A lysine on one of the target's helices marks this site, offering a positive charge at its tip and a greasy stem below. The target is a luciferase-like monooxygenase from Saccharopolyspora shandongensis, and the binder is a nanobody.

Target sequence: MPRKPVKTALYAPPIGRDVNAWREQLRRLDDSGLTAVSVSDHFLVGRQDPIAALAAIATSTRRLRVMALVLCNDYRHPVITHHAAATIDVLSGGRLDLGLGAGYLAAEYAAAGLPYDEPGQRVDRLAESVEVIKALFTDQPVHHEARPTR

Starting nanobody: QVQLVESGGGLVQAGDSLRVSCAGSGFTFRIIEMGWFRQAPGKEREFVASIFSSGRTNYADSVRGRFTISRDNAESMMYLQMNSLKPEDTAVYYCAAESADRVIFSYRNLFGYWGQGTQVTVSS

That lysine is the target's K134. Numbering runs sequentially along each chain, with no antibody scheme, and every swap is in the binder. All structures and binding effects here are computed, not measured.

## I32F and A100M

The binder's I32, in CDR1, rests on the target's A127 and V130, while A100, in CDR3, grazes its V123 and L126. Would I32F with A100M hurt the predicted grip?

Result: Yes, badly. The model cannot place this variant with confidence. Both side chains grow and may crowd the helix, but neither is tested alone.

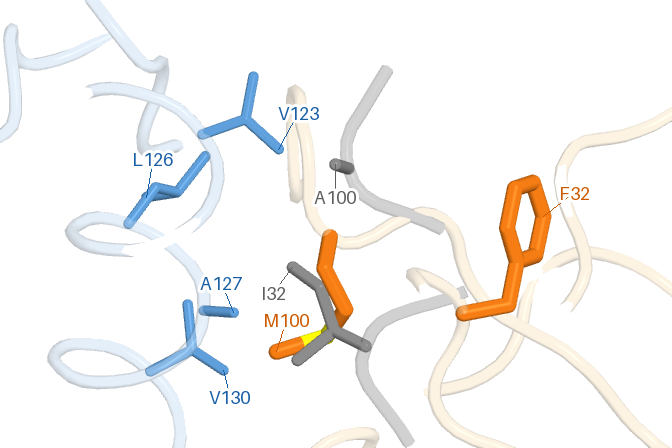
A100M and I32F near target V123, L126, A127 and V130, with old side chains gray, new ones orange and target residues blue. Throughout, dashed lines are the polar contacts of just the one model drawn; the text goes by what most predictions agree on, which may be fewer bonds.

## S54Y, I104L and F105A

Binder S54 hydrogen-bonds to target E131, and I104 lies against target D97. F105 pairs its backbone with target L98 and nestles among hydrophobic residues including I133 and F137. Would you expect S54Y, I104L and F105A to destabilise the complex?

Result: Yes, severely, in the prediction. No reliable pose emerges. Removing the ring from that hydrophobic patch is a plausible cause, though the other swaps may contribute.

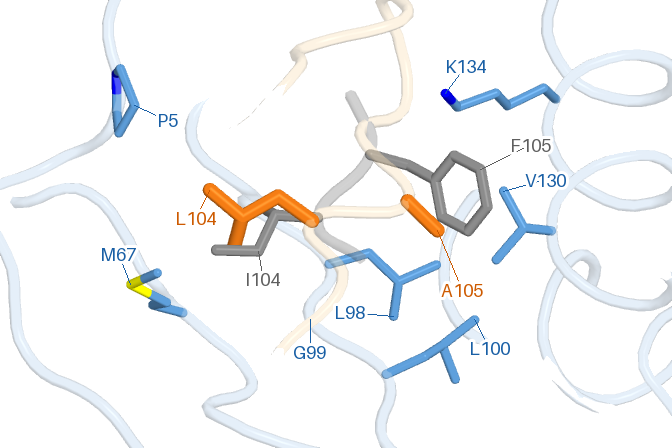
F105A and I104L with target L98, L100, V130 and K134.

## R102N and Y107P

In CDR3, R102 has no lasting contact, and Y107 leans on target D89 and F137. Is the R102N, Y107P variant a stronger binder than the starting design?

Result: Yes, it is predicted to be stronger, and becomes the working design. P107 keeps tyrosine's partners and N102 stays free. The pose shifts, packing binder E98 and L110 against target K134, and binder V103 against target L126. Proline may stiffen the loop helpfully, but the swaps share the credit.

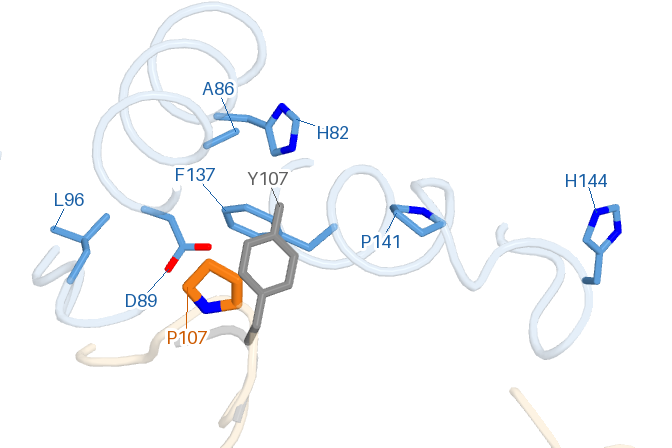
Y107P beside target D89, L96 and F137.

## I32M, S54Y and Y59F

Binder I32 sits on target A127 and V130, S54 bonds to E131, and Y59 brushes E145. Do I32M, S54Y and Y59F strengthen binding?

Result: No, predicted binding gets much weaker. M32 loses steady contact, Y54 lies against target A127 and E131, and F59 skims D139. The binder shifts, breaking its salt bridges from R30 to target D124 and R56 to E131. The bulky tyrosine may displace it, or methionine may fit the helix poorly.

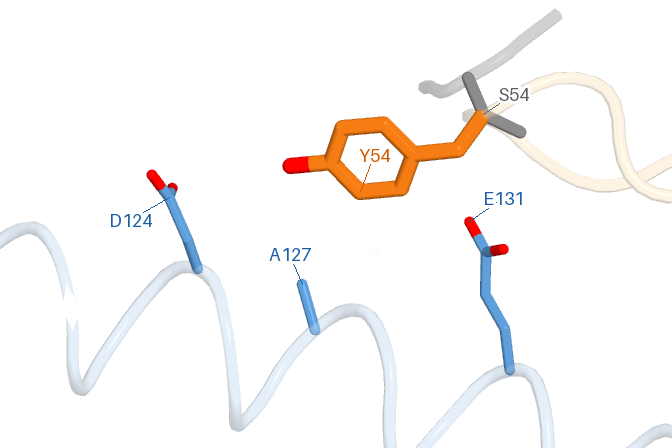
S54Y near target D124, A127 and E131.

## R30L, S106N and G112F

Binder R30 forms a salt bridge with target D124, S106 lightly touches R65, L96 and D97, and G112 has no steady partner. Would the binder do better or worse after R30L, S106N and G112F?

Result: Better, the model says, and all three swaps carry forward. L30 gives up the salt bridge and only brushes the helix. N106 hydrogen-bonds to target D97, F112 settles on target P5, and binder R108 bonds to the backbone of target G94. Together these gains seem to outweigh the lost charge pair.

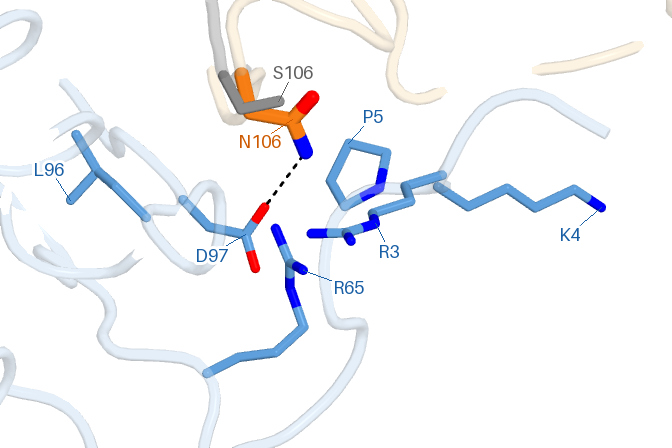
S106N with target R65, L96 and D97.

## F105Y and L110D

Binder F105 fills the patch formed by target L98, L100, I133, K134 and F137. L110 rests on K134 and bonds to it through the backbone. Would F105Y with L110D loosen the binder's hold?

Result: Yes, predicted binding weakens sharply. The pose moves. Y105 keeps its backbone bond but loses packing on target L98 and L100, while D110 loses steady contact. A hydroxyl probably suits this greasy patch poorly, and an acid near lysine does not guarantee a salt bridge.

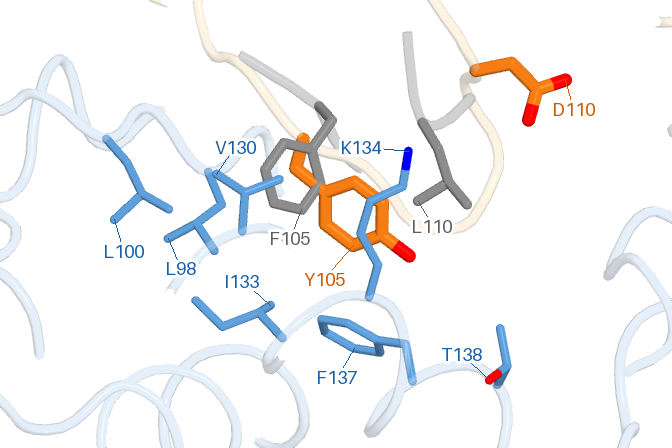
F105Y and L110D with target L98, L100, K134 and F137.

## R56Q and F105I

Binder R56 makes a salt bridge with target E131 and touches H143, and F105 occupies the hydrophobic patch. Should R56Q and F105I destabilise the complex?

Result: Yes, the modelled complex is less stable. Q56 still touches E131 but has no charge to pair with it. I105 keeps the backbone bond and reaches target V130, yet loses L100 and K134. Staying hydrophobic may limit the damage, though either swap could explain the drop.

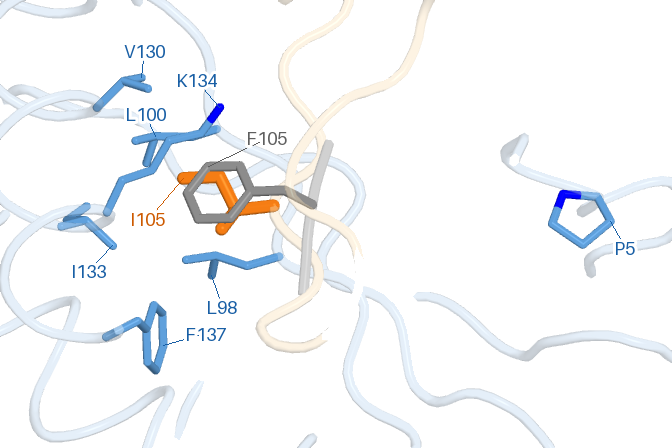
F105I among target L98, L100, V130, I133, K134 and F137.

## E33D, N106S and P107L

Binder E33 pairs with target K134, N106 bonds to D97, and P107 sits against D89 and F137. Does the E33D, N106S, P107L variant bind more strongly than the working design?

Result: No, it is predicted to be far weaker. D33 and L107 keep their partners, while S106 loses the hydrogen bond. Binder R108 also loses its salt bridge to target D89 and its bond to G94, perhaps because the loop changes shape without proline.

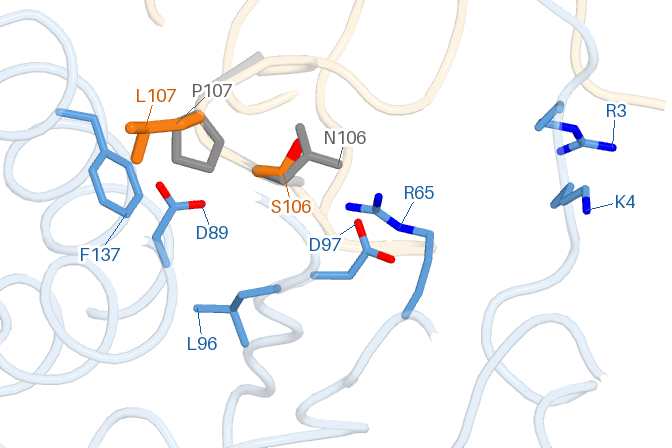
P107L and N106S near target R65, D89, D97 and F137.

## F29G and N106S

Binder F29 has no steady contact, and N106 hydrogen-bonds to target D97. Do F29G and N106S tighten binding?

Result: No, predicted binding stays about the same, and the working design stands. G29 remains free, S106 only grazes the target, and binder R108 lets go of target G94. The bonds to D97 and G94 therefore look dispensable, which points to E33D or P107L in the previous variant.

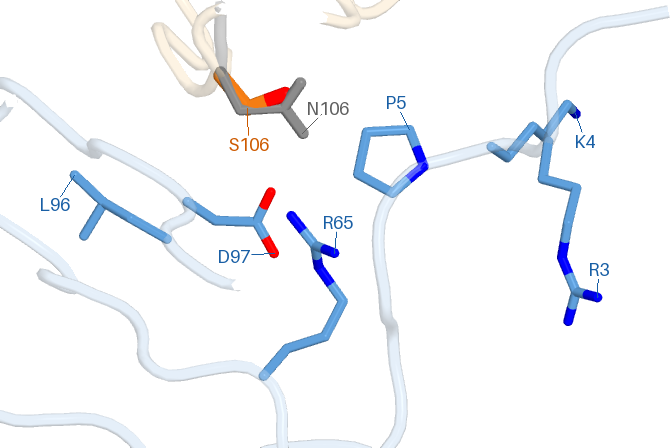
N106S beside target R65, L96 and D97.

## I32S and F52R

Binder I32 covers target A127 and V130, and F52, in CDR2, lies on E131. Is binding better or worse after I32S and F52R?

Result: Much worse, apparently, as the model finds no dependable pose. Arginine could in principle pair with E131, but the swaps remove hydrophobic surface that likely seats the binder on the helix.

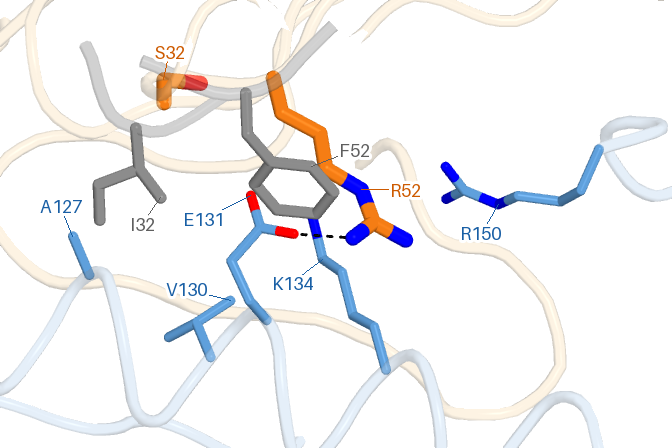
F52R and I32S with target A127, V130, E131 and K134.

## L30V and E33D

Binder L30 skims target V123, D124 and A127, and E33 forms a salt bridge with K134. Would shortening both, with L30V and E33D, hurt the grip?

Result: Yes, predicted binding weakens. V30 grazes only V123, and D33 keeps the salt bridge as the pose shifts. The shorter acid may pull the binder out of position to reach the lysine, though valine could also be responsible.

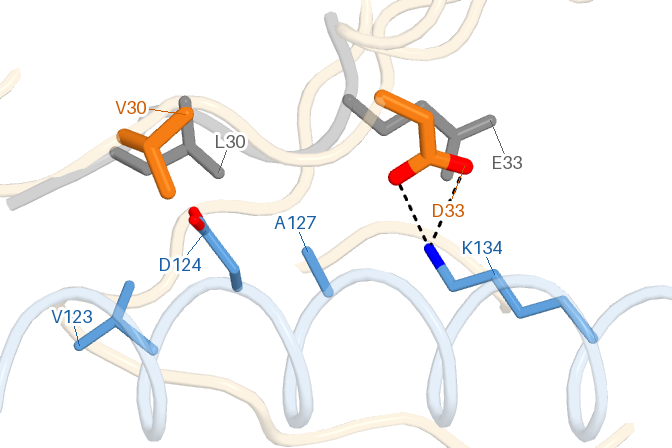
L30V and E33D near target V123, D124, A127 and K134.

## F52P, F105N and N109P

Binder F52 lies on target E131 and F105 in the hydrophobic patch. N109 bonds to the backbone of target R3 and touches P5. Would you expect F52P, F105N and N109P to unsettle the complex?

Result: Yes, the prediction is far worse, with no trustworthy pose. Both aromatic rings are gone, a polar amide faces a greasy surface, and the prolines may distort their loops. Any of these could suffice.

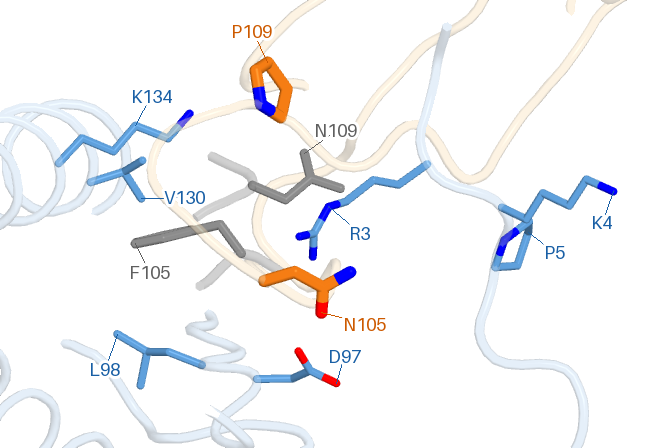
F105N and N109P with target R3, P5, L98 and K134.

## S53V and Y113L

Neither S53, in CDR2, nor Y113, in CDR3, touches the target steadily. Is the S53V, Y113L variant a stronger binder than the working design?

Result: Yes, it is computed to be stronger, and both swaps are kept. V53 just reaches target A127, L113 stays free, and binder I104 now rests on target D97 and G99. These small contact changes do not clearly explain the gain.

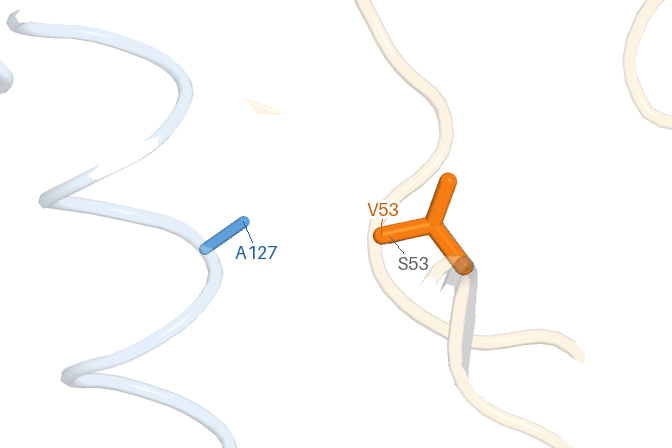
S53V next to target A127.

## L30R and R108K

Binder L30 rests on target V123. R108 forms a salt bridge with target D89 and bonds to the backbone of G94. Do L30R and R108K strengthen binding?

Result: No, predicted binding gets much weaker. R30 regains its salt bridge to target D124, but K108 holds nothing steadily. Lysine keeps the charge yet lacks arginine's broad hydrogen-bonding head, a likely cost, though the swaps are not separated.

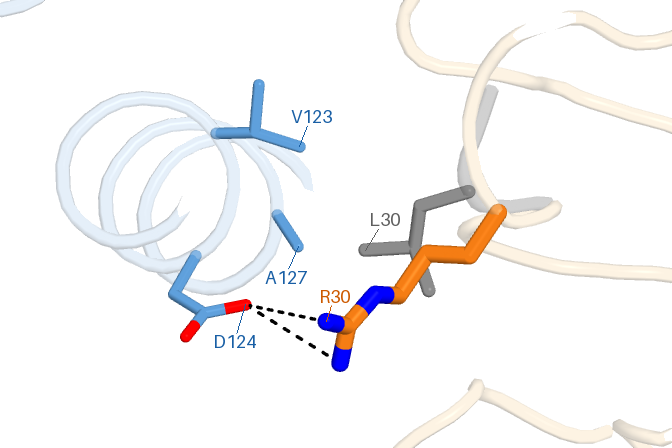
L30R near target V123, D124 and A127.

## F52R and P107V

Binder F52 lies across target E131 and K134, and P107 meets D89 and F137. Would the binder fare better or worse with F52R and P107V?

Result: Far worse, by prediction, and the pose is uncertain. Arginine would bring positive charge close to K134, while valine may loosen CDR3. Both variants carrying F52R fare poorly, but each has a second swap.

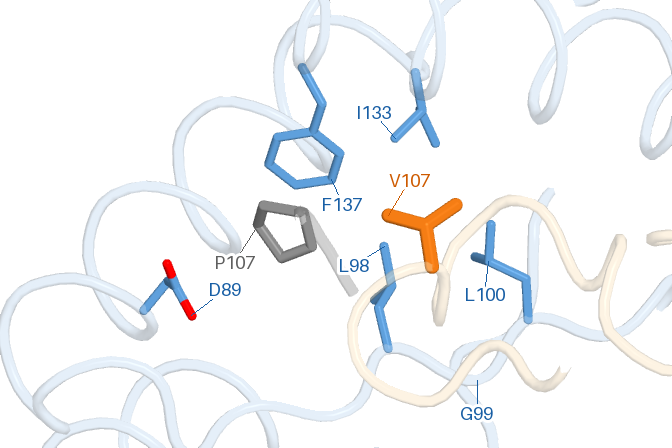
P107V, laid onto the working design's pose, with target D89, L98, I133 and F137.

## What this target wants

The best design carries R30L, S53V, R102N, S106N, Y107P, G112F and Y113L. It is predicted to bind far better than the start, with a confidently modelled interface.

Final nanobody: QVQLVESGGGLVQAGDSLRVSCAGSGFTFLIIEMGWFRQAPGKEREFVASIFVSGRTNYADSVRGRFTISRDNAESMMYLQMNSLKPEDTAVYYCAAESADNVIFNPRNLFFLWGQGTQVTVSS

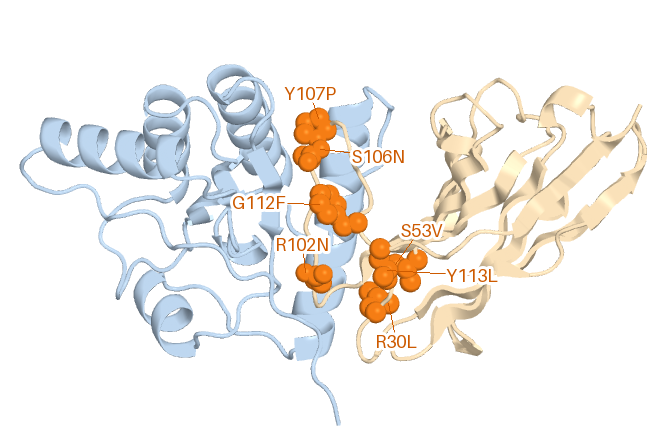
The final complex, target pale blue and binder pale orange, with side chains changed from the start as orange spheres.

The predictions favor a CDR3 that pairs with the target's strand, backbone to backbone, from binder V103 to target L100 and binder F105 to target L98. Position 105 does best as phenylalanine, tucked against target I133, K134 and F137. Proline is favored at binder 107, and arginine at 108 to engage target D89.

Along the helix, they favor hydrophobic packing from binder L30, I32, F52 and L110. Polar partners complete the fit: binder E33 and E98 for target K134, and binder S54 and R56 for target E131. Binder 106 appears to accept asparagine or serine, and a salt bridge to target D124 seems unnecessary.

They argue against replacing binder I32, F52 or F105, putting tyrosine at 54, or assuming that E33D and R108K are harmless because they keep the charge. Since the swaps all came in groups, these preferences are inferences from the overall pattern.